# Designing a minibinder for a blue copper domain

How can a helical protein grip a surface made mostly of β-strands? On this target, a blue (type 1) copper domain-containing protein from Pseudomonadota, the site mixes oily methionines with charged side chains and polar backbone. Covering the oily parts is generally favorable, but any polar group that loses its water needs a new partner. All structures and binding effects described here are computed predictions, not measurements.

Target sequence: MKTLKPSGTALVAAVLLSTAAWAGAGPSGHGHDEAFSAGEPGDPKKPARIVQVTMGEMDGKMMFMPSRLEVKRGEQVKFVLRNNGELEHEFVLANTAENLKHGEAMKKNPDMEHDDPNAKRLAPKKAVEIVWKFTKTGQFEYACLIPGHRESGMIGTVTVK

Starting design, an 83-residue minibinder: MTIEEFLEGLSDEELERAEEAVELFFRAAEQAGVPPTDDELRFQFKQAFPGFDMSEVVPEGDPEASRRFLEEARAVLERLRRR

Predicted structure:
């Protein structure tokens, strides 16, 4: 029987180091090779504007509240996300083109990984946090990319000035 | 039924939760830097006051009326808590 032990001891340590590497946003700017359209992961040890975002459903609409946010370029925001609804929802922070493309990919491959720094998936009544630094001016969005949800109104906008 | 009559019928625990929800909403709206839409105001009202039907007293599509009504509800909550 292939044992979990050989993959566990050294690989578990490597997995833990990989998790710790997430926390170590490198001096070169990125925690991994991909650039994010909406900015970069924030530093939870630094000050941030706290923005509570509530997710839920009302009369067939799905919503983020607030659904519009203004920030300044360089500002760090701690998003305190709360799913008050009865459905599972996502918060995916990117530009519109990227989210539309990601949403189409999810329709074709629903087993896609959702473990990116700019995205959270929340079961009903759960809460999580994302700390994000908005490094570029422009228009960005946070959307639920579970099929059908963005199309039912589950999108918020971020204007970075 | 007025919002005041409805709120007077809530338990102390329900009033406390409603007040917390309303305060969190107004703080979150301030932090967003833009005014809420009518849908956001109505969504928050449903979260704060799940047993009250706002649509019977405030027409849809009027965010100023919805905001005033939510602010009125907040003022009544503050008065009732002080009792």
């Amino acid at each position: 029987m292939k044992t979990l032990k050989p993959s566990g001891t050294a690989l578990v340590a490597a997995v833990l180091l990989s998790t710790a590497a997430w926390a170590g946003a490198g001096p070169s700017g990125h925690g991994h090779d991909e650039a994010f359209s909406a900015g970069e992961p924030g530093d939870p040890k630094k000050p941030a504007r706290i923005v509570q975002v509530t997710m839920g459903e009302m009369d067939g609409k799905m919503m983020f509240m607030p659904s519009r946010l203004e920030v300044k370029r360089g500002e760090q925001v701690k998003f305190v996300l709360r799913n008050n609804g009865e459905l599972e929802h996502e918060f995916v922070l990117a530009n519109t083109a990227e989210n539309l493309k990601h949403g189409e990919a999810m329709k074709k491959n629903p087993d896609m990984e959702h473990d990116d720094p700019n995205a959270k998936r929340l079961a009903p009544k759960k809460a999580v946090e994302i700390v994000w630094k908005f490094t570029k001016t422009g228009q960005f969005e946070y959307a639920c990319l579970i099929p059908g949800h963005r199309e039912s109104g589950m999108i918020g906008t971020v204007t970075v000035k | 039924m007025t919002i005041e009559e409805f709120l007077e019928g809530l338990s102390d625990e329900e009033l406390e939760r409603a007040e917390e929800a309303v305060e969190l909403f107004f703080r979150a709206a301030e932090q967003a830097g833009v005014p809420p839409t009518d849908d956001e105001l109505r969504f928050q009202f449903k979260q704060a006051f799940p047993g009250f039907d706002m649509s019977e007293v405030v027409p849809e599509g009027d965010p100023e009326a919805s905001r005033r009504f939510l602010e009125e509800a907040r003022a009544v909550l503050e008065r009732l808590r002080r009792r």

Each candidate makes one or two substitutions in the current lead, meaning the best binder design so far.

1. Does A32K compromise predicted binding? Yes, severely. In the binder's second helix, A32 rests against target P66 and shares a backbone hydrogen bond with target E70. With lysine there, the binder cannot be placed reliably. Backbones this close probably leave little room for a long, charged side chain. The starting design remains the current lead.

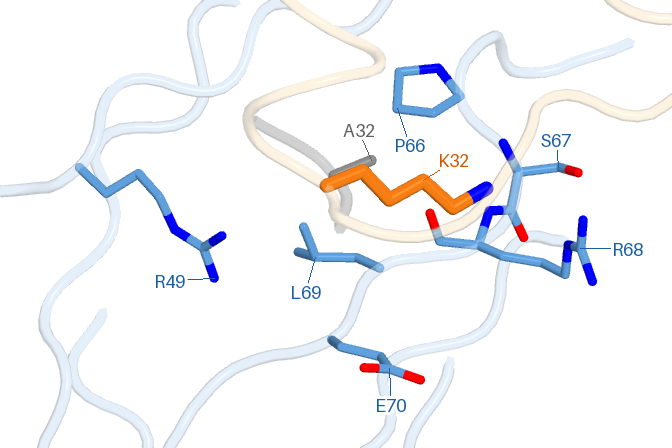
A32K is laid onto the earlier design's pose, with the old side chain gray, the new one orange and target residues, including P66 and E70, blue. Throughout, dashed lines are the polar contacts of just the one model drawn; a bond that most other predictions lack is treated as absent in the text.

2. Is the A32L and K46F candidate expected to keep, gain or lose binding? It is likely to lose binding, and is set aside. Leucine enlarges the alanine beside target P66, while phenylalanine replaces a third-helix lysine that lies against target M58. No dependable binding geometry emerges. Crowding at position 32 is plausible, but either substitution could be responsible.

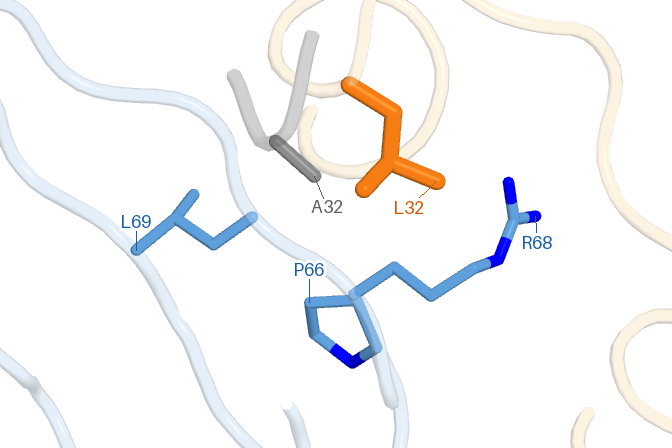
A32L is shown with target P66, R68 and L69.

3. Following Q31E and G33R, how does the binder compare with the current lead? It is predicted to bind far better. In the second helix, E31 keeps the glutamine's backbone hydrogen bond to target R49 and now also nestles against that residue. In the following loop, G33 only grazes target E70, whereas R33 forms a salt bridge with target E75 and lies along target R49 despite their shared positive charge. Binder V34 also gains contact with target L69. The glutamate may offset repulsion between the arginines, though neither substitution can be credited alone. Both are carried forward.

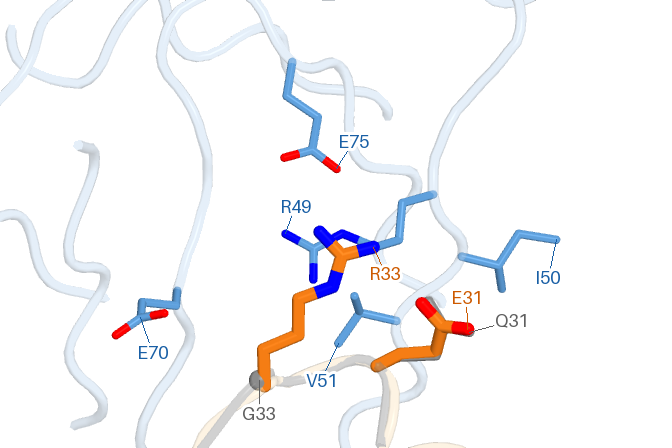
Q31E and G33R are shown with target R49, I50, V51, E70 and E75.

4. Do E31Y and P35Y compromise modelled binding? Yes, by a wide margin. In the current lead, E31 and the loop residue P35 make backbone hydrogen bonds to target R49 and R68, respectively. The candidate has no trustworthy placement. Trading a negative charge and a rigid proline for two bulky rings may disturb how this stretch meets the arginines.

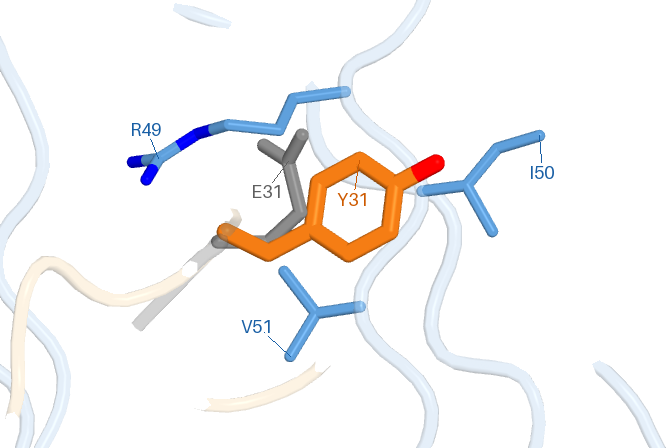
E31Y is laid onto the earlier pose beside target R49, I50 and V51.

5. Should we expect F25W with T37K to keep, gain or lose binding? A loss is likely. Tryptophan in the second helix meets target M65 just as phenylalanine does, and the loop lysine leans on target R68, which threonine hardly reaches. Binder E31 adds contacts with target I50 and V51, while binder R42 loses target M58. The contacts give no clear explanation, although lysine beside arginine may carry an electrostatic cost.

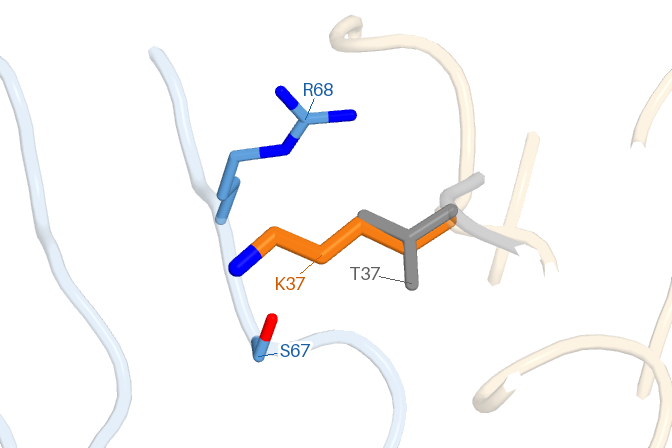
T37K appears with target S67 and R68.

6. After A32T and F43L, how does the binder compare with the current lead? Its computed binding is far worse. In the third helix, F43 spreads across target T54, G56, M58, M63 and M65. Leucine lacks that broad, flat face, and threonine adds a branch beside target P66. Either could spoil the fit, but the candidate's placement is too uncertain to tell.

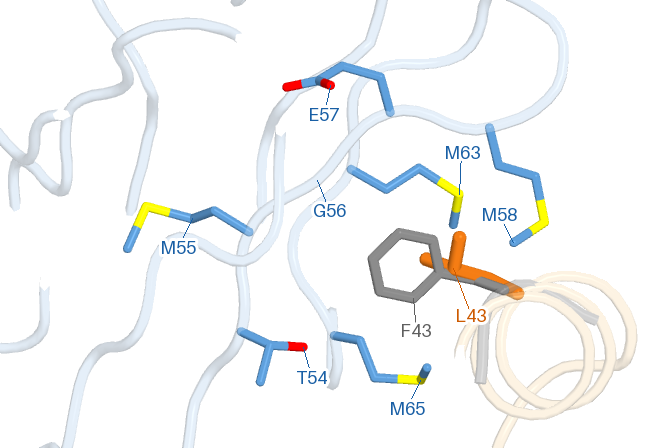
F43L is shown among target residues including T54, G56, M58, M63 and M65.

7. Do A32L and R42P weaken predicted binding? Yes, greatly, and no convincing complex emerges. Leucine again adds bulk near target P66. Proline replaces an arginine that touches target M58 and, having no backbone NH, may distort the third helix just before binder F43. The two effects cannot be separated here.

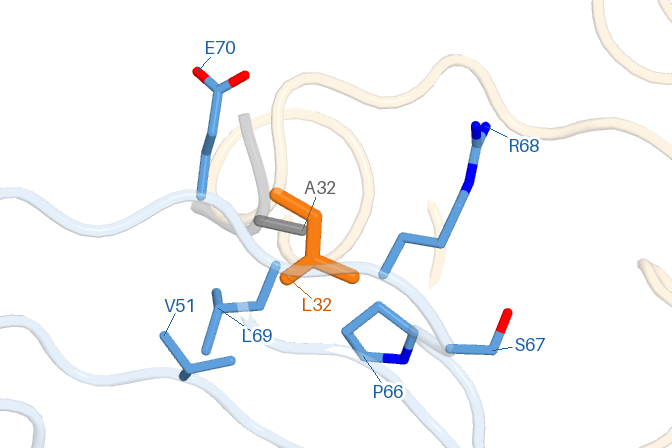
A32L is laid onto the earlier pose near target residues including P66, L69 and E70.

8. Is the R33D and E40H candidate expected to keep, gain or lose binding? It is likely to lose a great deal. Aspartate reverses the loop charge that pairs with target E75. Histidine replaces the third helix's E40, which sits against target M65, P66 and S67 and hydrogen bonds to that serine, including its backbone. The new arrangement is unresolved, but a histidine ring would probably struggle to copy the carboxylate's bonds.

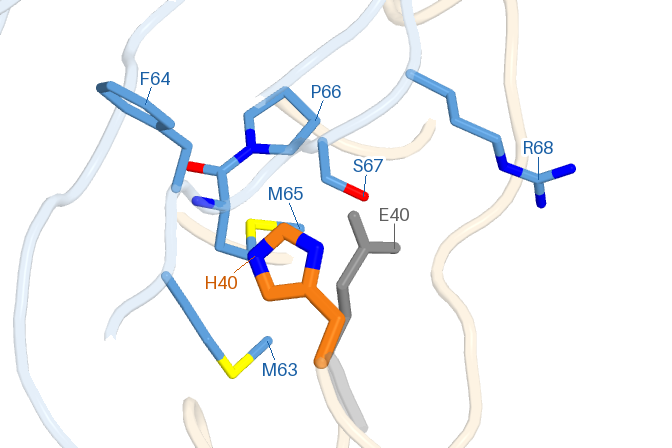
E40H is laid onto the earlier pose beside target residues M63 through R68.

9. Following K46Y, how does the binder measure up to the current lead? It is predicted to bind worse. In this lead, K46 lies against target M58 and forms a salt bridge with target D59. Tyrosine merely brushes target E57 and M58. Binder E31 gains a salt bridge with target R49, but that apparently does not make up for removing a flexible, positive side chain from an acidic neighborhood.

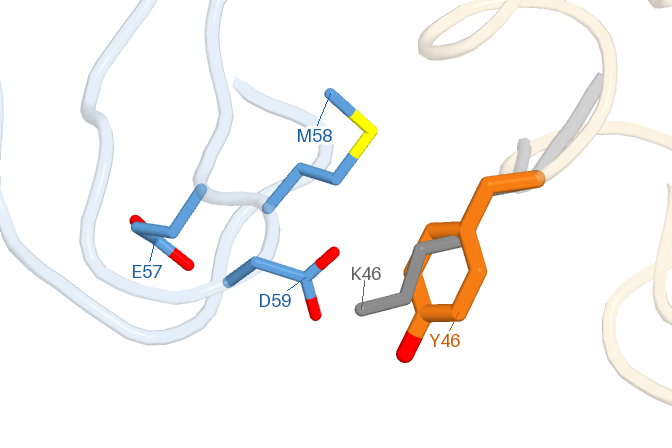
K46Y is shown with target E57, M58 and D59.

10. Do L24T and F43H compromise computed binding? Yes, heavily. In the second helix, L24 contacts target Q52 and R82, whereas threonine only skims target Q52 and T54. H43 retains the target's M58, M63 and M65 but loses T54 and G56. Binder E31, E40 and R42 also lose packing against target R49, M65 and M58, respectively. Together, the smaller, more polar side chains seem to loosen both helices' hold.

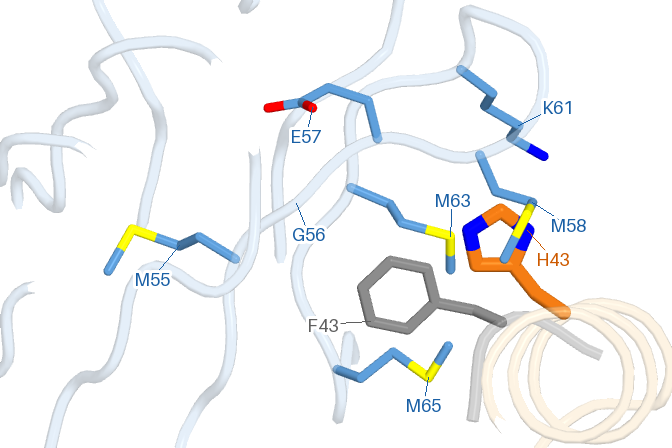
F43H appears with target residues including G56, M58, M63 and M65.

11. Is Q44M expected to keep, gain or lose binding? It is likely to gain. Q44, in the third helix, has no consistent contact with the target, but methionine reaches target M65, which binder F25, E40 and F43 already touch. A flexible, nonpolar side chain plausibly helps shield that oily residue from water. Q44M joins Q31E and G33R in the current lead.

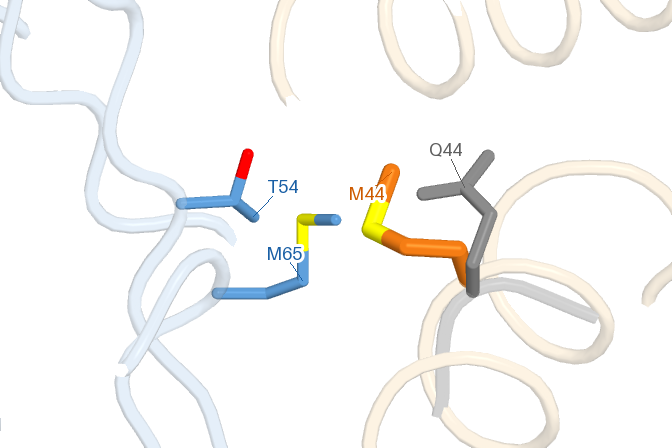
Q44M is shown with target T54 and M65.

12. Following D39E, how does the binder compare with the current lead? It is predicted to bind comparably. Either acid at this third-helix position forms a salt bridge with target K61. The longer glutamate also reaches target M63, while binder L24 gains target R82 and binder E40 loses target P66. With the charge preserved, length seems to matter little. D39 stays.

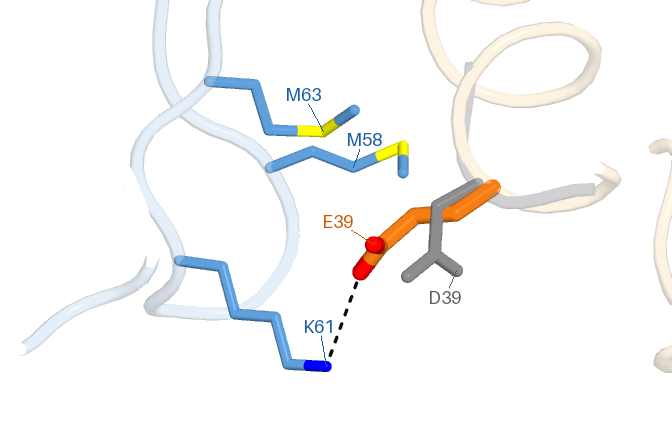
D39E appears with target M58, K61 and M63.

13. Do L41I and K46Y compromise predicted binding? No, it stays about level. Neither leucine nor isoleucine at position 41, in the third helix, steadily touches the target, and Y46 gives up the lysine's contact with target M58. Elsewhere, binder A28 gains target M65, and binder E31 shifts its packing from target R49 to I50 and V51. These changes may balance out, and neither substitution is kept.

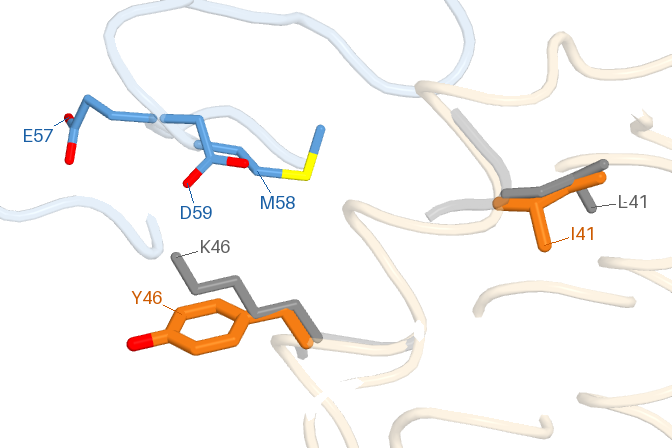
K46Y and L41I are shown with target E57, M58 and D59.

14. Should A32M with M44N keep, gain or lose binding? A large loss is expected, and the binder cannot be positioned with any certainty. Asparagine puts a short, polar group where methionine covers target M65, while position 32 grows again beside target P66. Every replacement for A32 has come with poorer predicted binding, which suggests a tight space, though only lysine is tested alone.

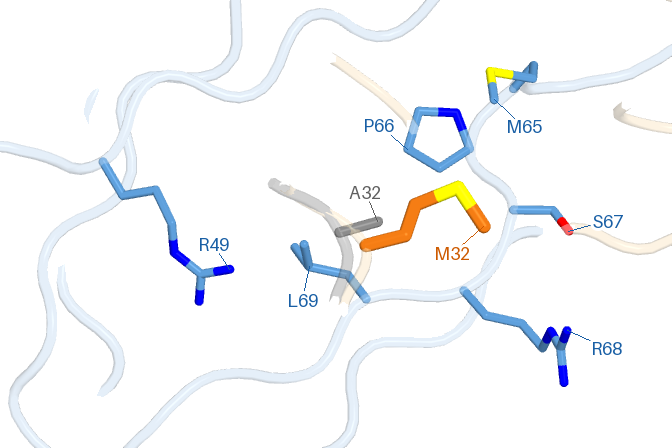
A32M is laid onto the earlier pose near target residues including P66, R68 and L69.

15. With K46Y and E72R, how does the binder compare with the current lead? Its modelled binding is worse. This time tyrosine preserves the contact with target M58, and position 72, in the binder's fourth helix, makes no lasting contact as either residue. Binder E31 stops packing against target R49, but the contacts do not clearly explain the decline.

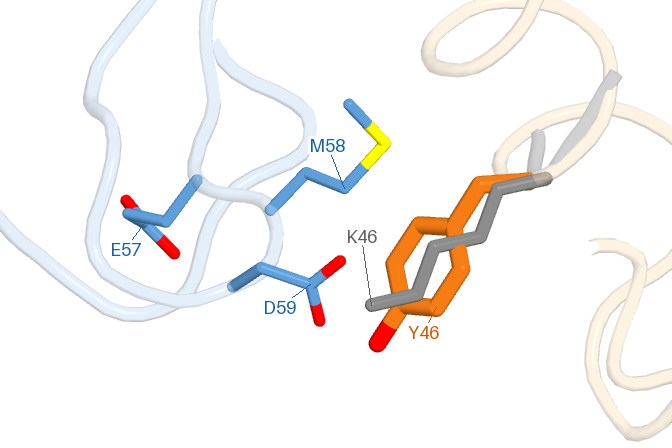
K46Y appears beside target E57, M58 and D59.

16. Does L24S compromise predicted binding? No, it is essentially intact. Leucine rests against target Q52, and serine hydrogen bonds to it, so one kind of interaction appears to stand in for the other. This tolerance hints that F43H is the costlier substitution in candidate 10, although both the replacement and the lead differ there. Without a gain, L24 stays.

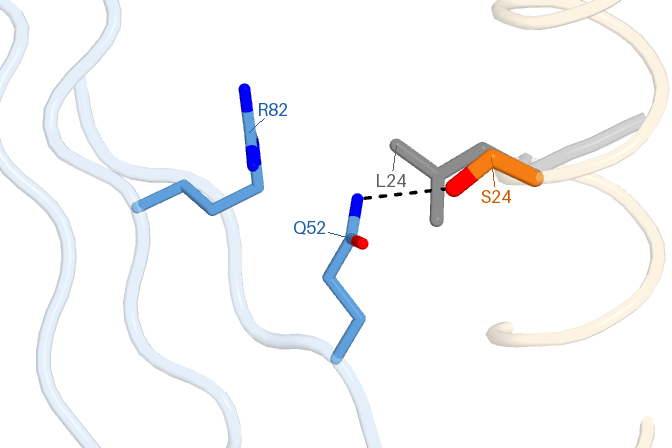
L24S is shown with target Q52 and R82.

17. Is the R33G and K46Y candidate expected to keep, gain or lose binding? It is likely to lose heavily. In the current lead, R33 lies along target R49, though without the earlier salt bridge to target E75. Glycine only grazes target E70, Y46 leaves target M58, and binder V34 and E40 lose target L69 and P66, respectively. Other candidates with K46Y suffer less or not at all, so removing the arginine probably contributes, perhaps by slackening the loop.

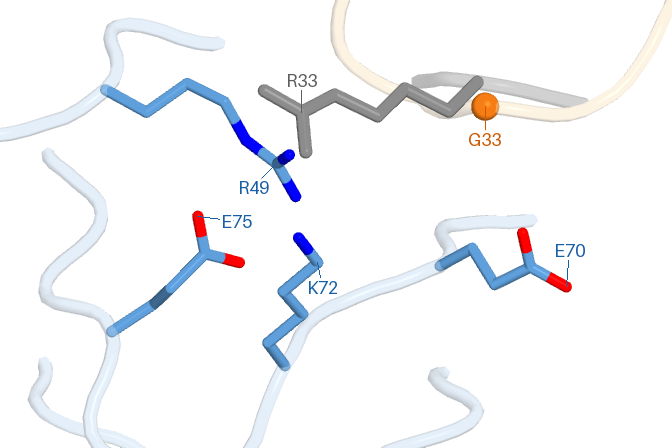
R33G is shown with target R49, E70, K72 and E75.

The best design overall is candidate 11, carrying Q31E, G33R and Q44M. It is predicted to bind far better than the starting design, and its interface is modelled with confidence.

Final sequence: MTIEEFLEGLSDEELERAEEAVELFFRAAEEARVPPTDDELRFMFKQAFPGFDMSEVVPEGDPEASRRFLEEARAVLERLRRR

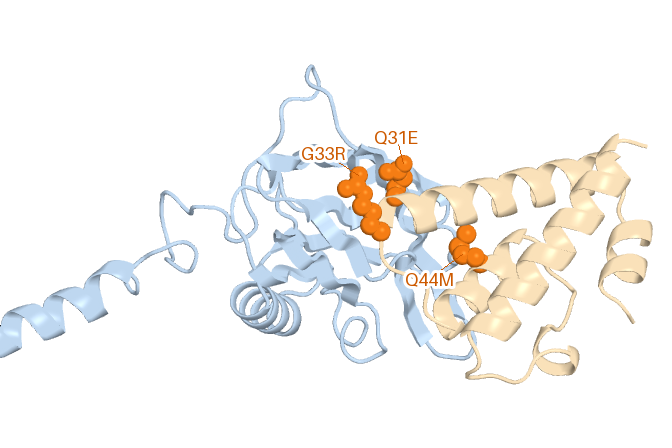
The final complex shows the target in pale blue and the binder in pale orange, with the Q31E, G33R and Q44M side chains as orange spheres.

What does this target want from a binder? The predictions favor nonpolar cover for its methionines: a broad aromatic ring at binder position 43 spanning target M58, M63 and M65, with binder F25 and M44 closing around M65. Where the second helix ends, they favor a small alanine at 32, whose backbone bonds to target E70, flanked by E31 and R33 against target R49. Binder V34 and P35 continue that contact along target R68 to E70.

Polar partners complete the favored interface. Binder E40 hydrogen bonds to target S67, either acid at 39 pairs with target K61, and position 24 can meet target Q52 with leucine or serine. Lysine remains the safer choice at 46, where no candidate with an aromatic ring improves predicted binding.

The predictions argue against enlarging A32, shrinking F43, removing R33, replacing E40 with histidine, putting tyrosines at 31 and 35, or introducing proline into the third helix. Most of those warnings come from paired substitutions, so each residue's share remains an inference.